# Reading a nanobody interface on a low molecular weight phosphatase

Our target is low molecular weight phosphotyrosine protein phosphatase 1 from Endopterygota, the insects with complete metamorphosis. It belongs to a family of enzymes that remove phosphate from phosphotyrosine, and the sequence shown may be one domain of it. Nothing in this talk has been made or tested at the bench: the structures and the binding effects are all computed.

Target sequence: MVRKVLMICLGNICRSPIAEVVMVDTLEKANVKDVEVDSAAIGGWHVGNRADPRAISTLQKHGLKCTHIVRQIRKQDFSEFDYIFGMDEDNMSELRRLAPKGSKAELLMLGDFGLEKKNRIIEDPYYERGAEGFETAYQQCVVACAAFMKERLQK

The binder is a nanobody, a single antibody domain that reaches its target mainly through three loops, CDR1 to CDR3. Residues are numbered sequentially along each chain shown.

Starting binder sequence: QVQLQESGGGLVQSGGSLRLSCAASRNLKLYATVGWYRQAPGNQRELVASIEYDGSTKYVDSVKGRFTISRDIAENTVYLQMNSLNPEDTAVYYCKGALWLDFDLEDYWGKGTQVTVSS

Structure prediction before any mutation:
Amino acid sequence: MVRKVLMICLGNICRSPIAEVVMVDTLEKANVKDVEVDSAAIGGWHVGNRADPRAISTLQKHGLKCTHIVRQIRKQDFSEFDYIFGMDEDNMSELRRLAPKGSKAELLMLGDFGLEKKNRIIEDPYYERGAEGFETAYQQCVVACAAFMKERLQK
Amino acid sequence: QVQLQESGGGLVQSGGSLRLSCAASRNLKLYATVGWYRQAPGNQRELVASIEYDGSTKYVDSVKGRFTISRDIAENTVYLQMNSLNPEDTAVYYCKGALWLDFDLEDYWGKGTQVTVSS
Repeated sequence: MVRKVLMICLGNICRSPIAEVVMVDTLEKANVKDVEVDSAAIGGWHVGNRADPRAISTLQKHGLKCTHIVRQIRKQDFSEFDYIFGMDEDNMSELRRLAPKGSKAELLMLGDFGLEKKNRIIEDPYYERGAEGFETAYQQCVVACAAFMKERLQK
Repeated sequence: QVQLQESGGGLVQSGGSLRLSCAASRNLKLYATVGWYRQAPGNQRELVASIEYDGSTKYVDSVKGRFTISRDIAENTVYLQMNSLNPEDTAVYYCKGALWLDFDLEDYWGKGTQVTVSS
């Protein structure tokens, strides 16, 4: 049985592509099979683009490649995915509004896994001038994805 | 919940000014458009001004040069500055939002705020 994980942020160019790539890497390193990972946006204005160059560069520094093409979340995602992750409270509020009644997807905040309470929000780094916020988001994703995998995906 | 709440209405003399505020419960970047509408007794609700996600604005001819729509994304608030008011501007003013993504394709309305312009 294939489990499906969807990473969501506002624009799908910064946080959710990092989370997607980190989740895939985490699963591969733990030899966890039959898990598919994707990411998508709540907003539509970056659809068709690649991730932010700072997100790509941050992942490259850690030996990871990002080839994701931005897409918007769909109604069908709520029935196709087992887990849908937001990065912050605004994401969670929108996911709860969008989810059809009776959909199977479990709506979770990624930072609720493994991170200290003060650091559980994965902040939007888009408007920062440098790459520091992208590195912070990367490190949060490493901790959170590992904790989520151990809690929910490993036998 | 998607909620919009207007404030800033009241009674003002002809020639005066008011600033209306529309506080959004959701991040303003999630809205494709936010607009101000008004309805005088016995009339249909009409667009007054709107602001798009990219900051571009529209105005009905009767308010051009007198009214200015603006927004503060950090405060999740859209404003309508109304100058040179006249009695014909008397109406209930409504804030309306349309989200980028809404599977139900709903428009969201505030409860309205009364503007009364005395002669």

The site on the target combines loops and helices. The loops bring Leu10, Ile42, the stretch Gly43-Gly44-Trp45-His46, Gln72 to Arg74, and Tyr126-Tyr127. The helices bring Lys75, Phe78, Asp90, Glu94, Arg97 and Leu98. So there are greasy patches, an exposed tryptophan, and charges of both signs.

In the starting model, the binder's CDR1 residue Arg26 forms a salt bridge with target Glu94 and hydrogen bonds to Ser93, while Lys29 and Leu30 pack on Leu10. In CDR3, Trp100 packs on target Trp45, Asp102 pairs with Arg97, and Phe103 sits among Arg74, Lys75, Phe78 and Leu98. This is our first reference; each mutant is compared with the best binder so far.

## 1. p.Leu30Tyr

The mutation is in CDR1. p.Leu30Tyr likely makes the binder a tighter one than the reference. Leu30 packs on target Leu10, Ile42 and Glu94. Tyr30 keeps all three, adds Asp90, and hydrogen-bonds to Asn91. A plausible reason is that tyrosine offers both an aromatic face and a polar hydroxyl to a mixed patch. Elsewhere, Lys29 loses its hydrogen bond to Tyr127. Tyr30 is carried forward.

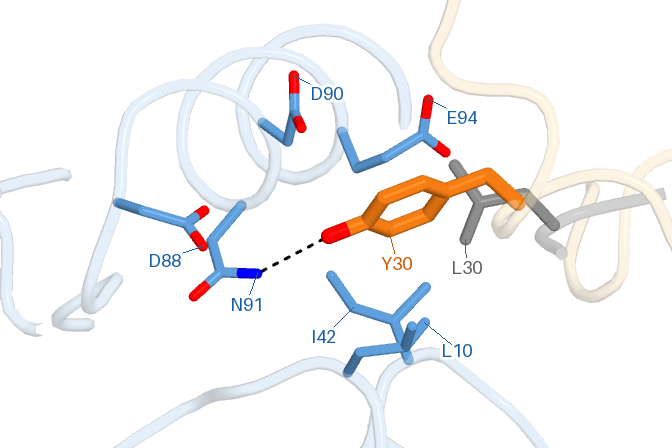
Close-up of p.Leu30Tyr, old side chain gray and new one orange, with target residues including Leu10, Ile42, Asp90, Asn91 and Glu94 in blue. Each close-up shows one of several predicted models, with close polar atoms joined by dashes; the text counts only contacts that most of the models share.

## 2. p.Tyr31Phe with p.Ala32Leu

Two neighboring CDR1 mutations come together here. Relative to the reference, the pair is predicted to weaken the association with the target. Neither position has a steady target contact, before or after. What changes is nearby: Arg26 loses its hydrogen bond to the backbone of Ser93 and its packing on Arg97. Perhaps the loop is disturbed, but the model can't say which mutation is responsible. The reference stays as it was.

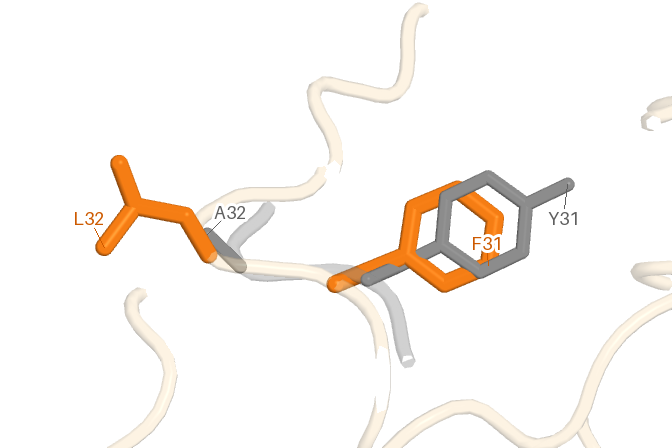
Close-up of p.Tyr31Phe and p.Ala32Leu, with no target residue close enough to be drawn.

## 3. p.Ala32Leu

Now the second of those mutations is tried alone. The binder is altered by p.Ala32Leu, yet its predicted grip on the target is kept as it was. Alanine and leucine alike lack a steady contact at position 32, which fits the flat result. So in this background, leucine by itself doesn't account for the previous decline. The reference keeps Ala32.

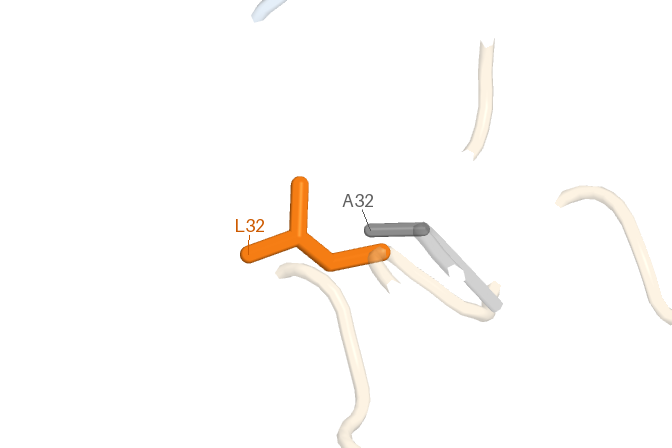
Close-up of p.Ala32Leu, with no target residue close enough to be drawn.

## 4. p.Tyr31Phe with p.Asp107Glu

This mutant pairs the CDR1 mutation seen earlier with one in CDR3. Binding of this binder to the target, given both, is predicted to rise. Phe31 now makes a backbone hydrogen bond to target Trp45. Position 107 touches nothing steadily, as aspartate or as glutamate. Around them, Lys29 gains a salt bridge with Asp90 and Tyr53 packs on His46, while Arg26 gives up its hydrogen bonds to Ser93. The new salt bridge may help, but the credit can't be divided between the two mutations. Both are carried forward.

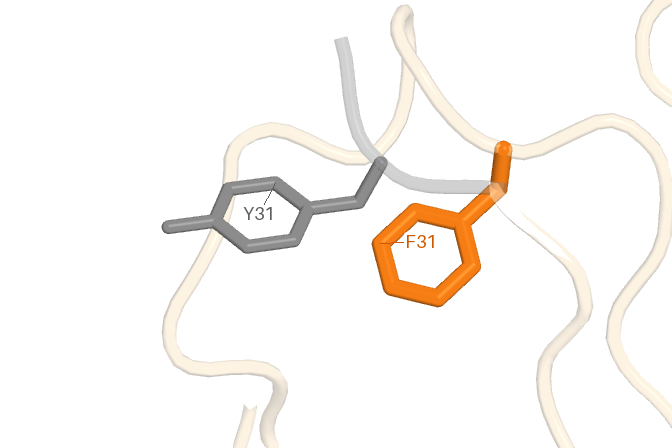
Close-up of p.Tyr31Phe, with no target residue close enough to be drawn.

## 5. p.Lys29Thr with p.Tyr30Asn

Two adjacent CDR1 contact residues change at once. Introduce this pair and what you get is a steep predicted decline in binding. In the reference, Lys29 packs on target Leu10 and pairs with Asp90, and Tyr30 packs on Leu10 and Glu94. The model can't place either replacement reliably. Threonine has no charge to offer Asp90, and asparagine has no aromatic ring, so both losses may count; this mutant doesn't separate them. The reference stands.

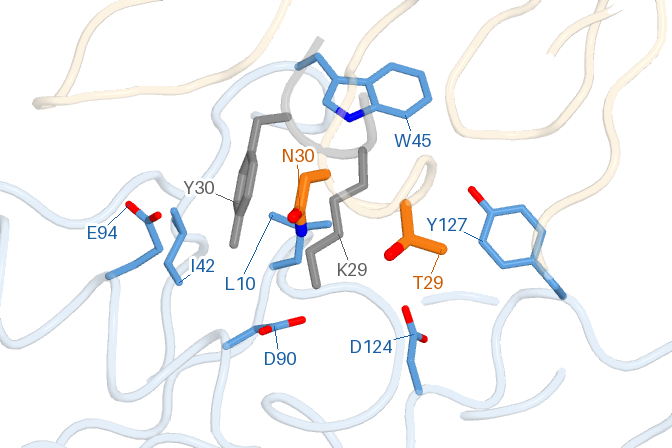
Close-up of p.Lys29Thr and p.Tyr30Asn, with target residues including Leu10, Asp90 and Glu94.

## 6. p.Ala32Leu

The same mutation as in mutant 3 returns, now in a reference that carries Phe31 and Glu107. p.Ala32Leu likely makes the binder a tighter one than this reference. The contacts hardly explain it: alanine and leucine both graze target Trp45 and no more. A bulkier greasy side chain may suit the new surroundings better, but that is only a guess. Leu32 is carried forward.

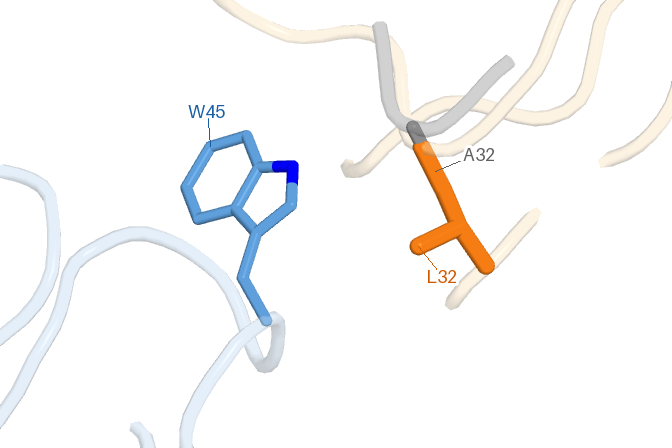
Close-up of p.Ala32Leu beside target Trp45.

## 7. p.Trp100Met

We move to CDR3. Relative to the reference, p.Trp100Met is predicted to weaken the association with the target by a large margin. Trp100 packs on target Gly43, Gly44, Trp45 and Gln72. Met100 has no dependable placement. Methionine is greasy but lacks the broad aromatic surface, which is probably what this spot misses. The reference keeps Trp100.

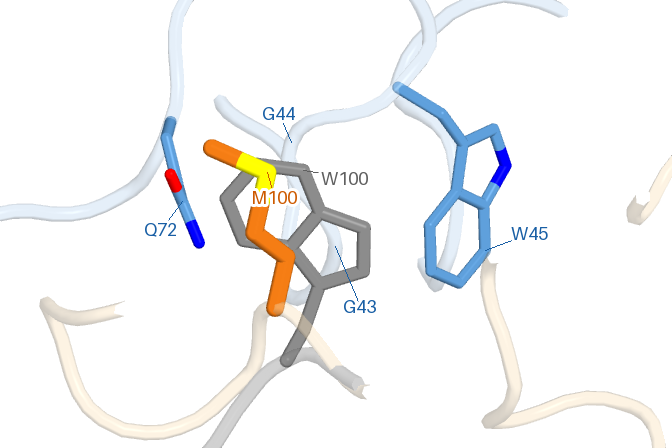
Close-up of p.Trp100Met, with target Gly43, Gly44, Trp45 and Gln72.

## 8. p.Tyr30Lys

Back in CDR1, a single mutation tests position 30. The binder is altered by p.Tyr30Lys, and its grip on the target is, by prediction, greatly loosened. Tyr30 packs on target Leu10 and Glu94; the position of Lys30 is uncertain. Glu94 might seem to invite a positive charge, yet losing the aromatic ring next to Leu10 appears to cost more. Tyr30 stays.

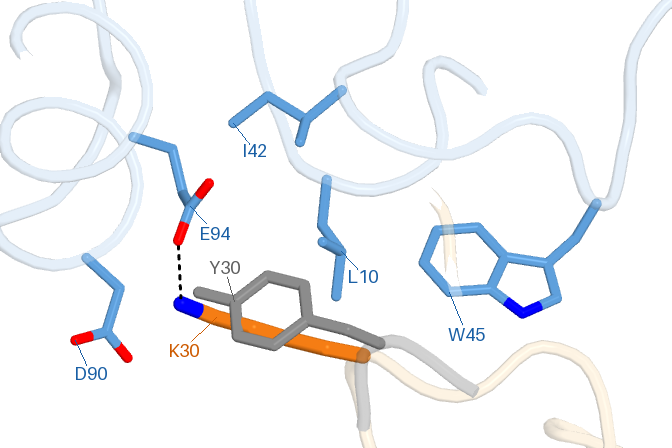
Close-up of p.Tyr30Lys, with target residues including Leu10, Asp90 and Glu94.

## 9. p.Tyr53Asn

This is our first look at CDR2. Binding of this binder to the target, given p.Tyr53Asn, is predicted to drop sharply. Tyr53 packs on target Trp45 and His46, whereas Asn53 keeps only Trp45. Asparagine is smaller and not aromatic, so it likely covers these two ring-bearing residues poorly. The reference stands.

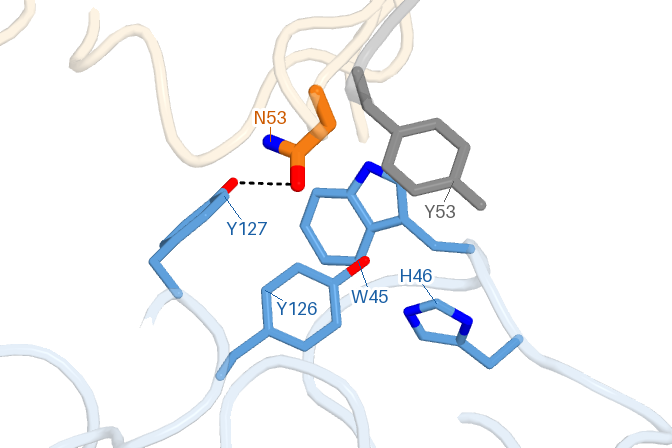
Close-up of p.Tyr53Asn, with target Trp45, His46, Tyr126 and Tyr127.

## 10. p.Tyr30Lys with p.Phe103Trp

The lysine of mutant 8 comes back, joined by a CDR3 mutation. Introduce the two and what you get is a large predicted decline in binding. Phe103 packs on target Ile73, Arg74, Lys75, Phe78 and Leu98, and neither Trp103 nor Lys30 settles into a clear position. Since Lys30 alone already costs heavily, the share due to Trp103 stays unknown. The larger ring may simply not fit. Neither mutation is kept.

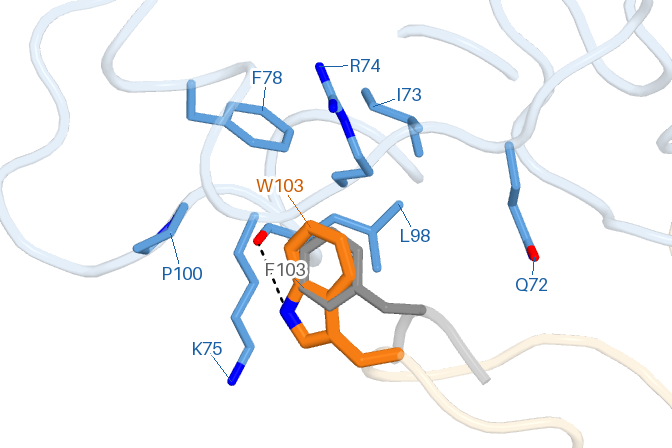
Close-up of p.Phe103Trp, with target residues including Ile73, Arg74, Lys75, Phe78 and Leu98.

## 11. p.Trp100Phe

Here one aromatic residue replaces another. p.Trp100Phe likely makes the binder a much looser one than the reference. Phe100 still packs on target Gly43, Gly44 and Trp45, and loses only Gln72. That is a small change in contacts for so large an effect. Phenylalanine's smaller ring system may leave part of the surface uncovered. Trp100 stays.

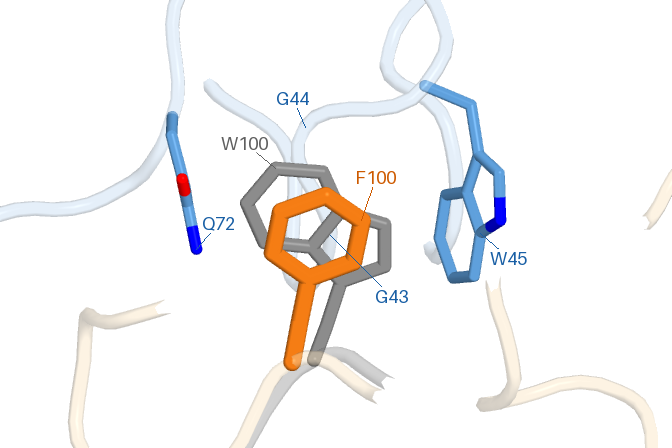
Close-up of p.Trp100Phe, with target Gly43, Gly44, Trp45 and Gln72.

## 12. p.Trp100Gln

A polar side chain now takes the same position. Relative to the reference, p.Trp100Gln is predicted to weaken the association with the target severely. None of tryptophan's packing on Gly43, Gly44, Trp45 and Gln72 is reliably replaced. Glutamine can hydrogen-bond, but it has no aromatic surface to lay against this patch, a likely reason for the loss. The reference stands.

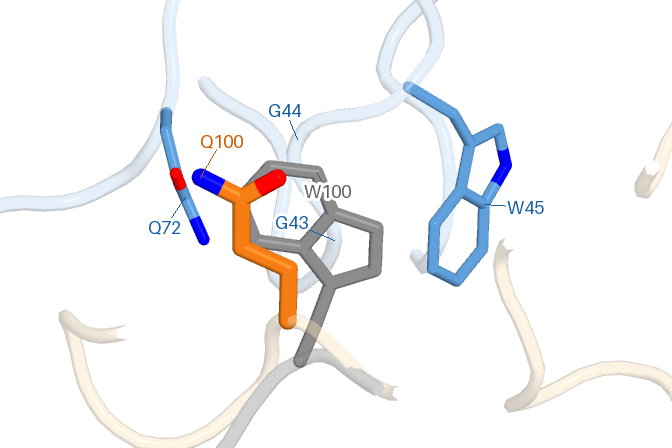
Close-up of p.Trp100Gln, with target Gly43, Gly44, Trp45 and Gln72.

## 13. p.Trp100Val

Next comes a small greasy residue. The binder is altered by p.Trp100Val, and its grip on the target is expected to be much looser. Val100 can't be placed with assurance against the residues that Trp100 covers. Valine is hydrophobic but far smaller, so it probably reaches too little of the patch. Trp100 remains in the reference.

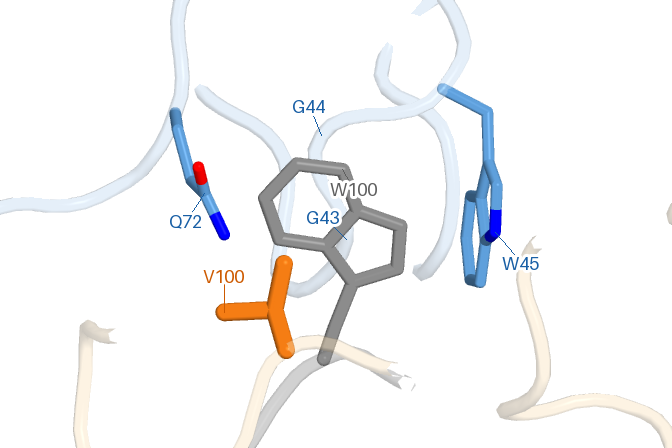
Close-up of p.Trp100Val, with target Gly43, Gly44, Trp45 and Gln72.

## 14. p.Leu101Ala

One step along CDR3, a side chain is trimmed. Binding of this binder to the target, given p.Leu101Ala, is predicted to drop, though not as steeply as in the position 100 mutants. Leu101 only grazes target Arg97, and Ala101 even gains a backbone hydrogen bond to it. The contacts therefore don't explain the decline. Leu101 is kept.

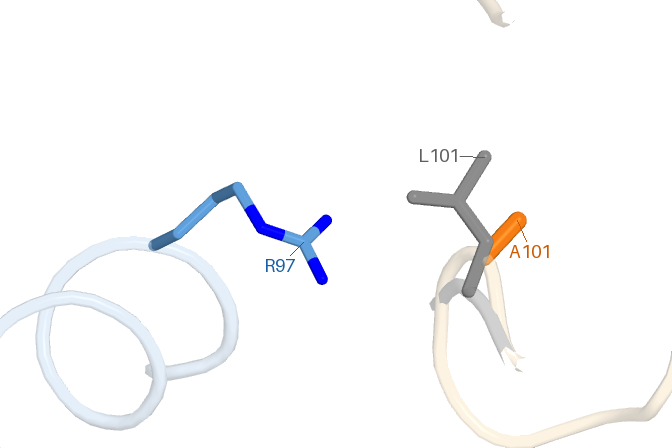
Close-up of p.Leu101Ala beside target Arg97.

## 15. p.Tyr30Arg with p.Tyr53Gly

Two tyrosines, one in CDR1 and one in CDR2, are replaced together. Introduce this pair and what you get is a severe predicted decline in binding. Tyr30's packing on target Leu10 and Glu94 and Tyr53's on Trp45 and His46 both give way to uncertain positions. Two aromatic rings are gone, which likely hurts, but the pair can't tell us which loss weighs more. The reference keeps both tyrosines.

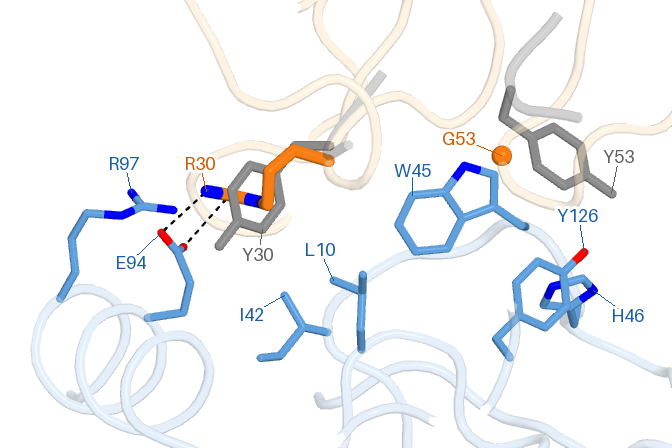
Close-up of p.Tyr30Arg and p.Tyr53Gly, with target residues including Leu10, Trp45, His46 and Glu94.

## 16. p.Arg26Phe with p.Tyr30Leu

Position 30 returns to its starting leucine while Arg26 changes too. The pair likely makes the binder a far looser one than the reference. Arg26 holds a salt bridge with target Glu94, despite lying near the like-charged Arg97; Phe26 packs on Arg97 instead. Leu30 keeps Glu94 but loses Leu10. Phe31 also loses its backbone hydrogen bond to Trp45, while Tyr53 gains one to Tyr127. Losing the charge pair is a likely cost, though the two mutations remain entangled. Neither is kept.

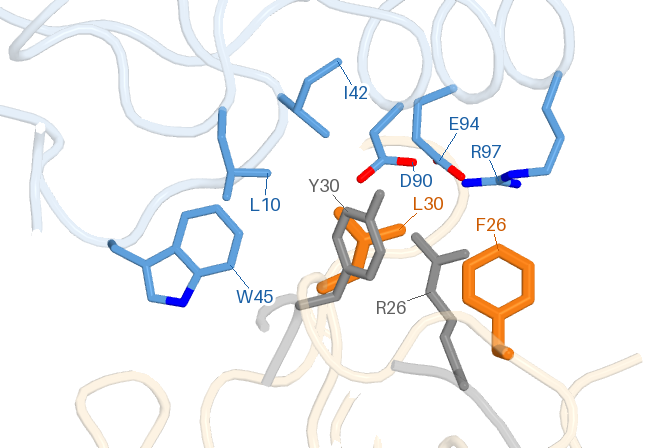
Close-up of p.Arg26Phe and p.Tyr30Leu, with target residues including Leu10, Glu94 and Arg97.

## The best binder

The overall best is the reference set by mutant 6. It carries p.Leu30Tyr, p.Tyr31Phe, p.Ala32Leu and p.Asp107Glu, and is predicted to bind far better than the starting binder. Confidence in its modelled interface is moderate.

Final binder sequence: QVQLQESGGGLVQSGGSLRLSCAASRNLKYFLTVGWYRQAPGNQRELVASIEYDGSTKYVDSVKGRFTISRDIAENTVYLQMNSLNPEDTAVYYCKGALWLDFDLEEYWGKGTQVTVSS

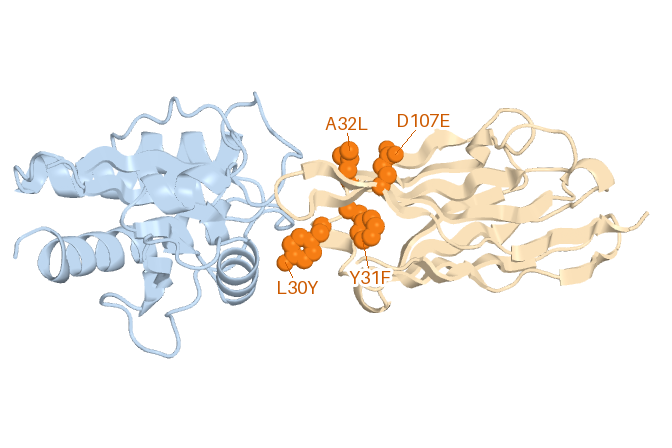
The whole final complex, target pale blue and binder pale orange, with the side chains that differ from the start as orange spheres.

## What this target wants from a binder

The predictions favor a broad aromatic residue at binder position 100, against target Gly43, Gly44, Trp45 and Gln72. Tryptophan is the clear preference: methionine, glutamine, valine and even phenylalanine all fare far worse.

At position 30, they favor tyrosine beside Leu10 and Glu94. It improves on leucine in the starting background, and lysine alone is very costly. Asparagine and arginine also appear in poor mutants, but only alongside other mutations. At position 53, tyrosine suits Trp45 and His46, and asparagine is a poor substitute.

For charge, the model pairs Arg26 with Glu94, Lys29 with Asp90, and Asp102 with Arg97. Keeping these pairs looks prudent, though Arg26 and Lys29 change only in company and Asp102 is never varied. Phe103 fills a greasy pocket edged by positive charge; tryptophan there is unproven, not excluded. Leu101 is worth keeping, for reasons the contacts don't show.

Positions 31, 32 and 107 teach caution. Their effects seem to depend on the background, and Phe31 and Glu107 are never separated in a successful mutant. Above all, the predictions advise against trading the aromatic residues at 30, 53 and 100 for small or polar ones.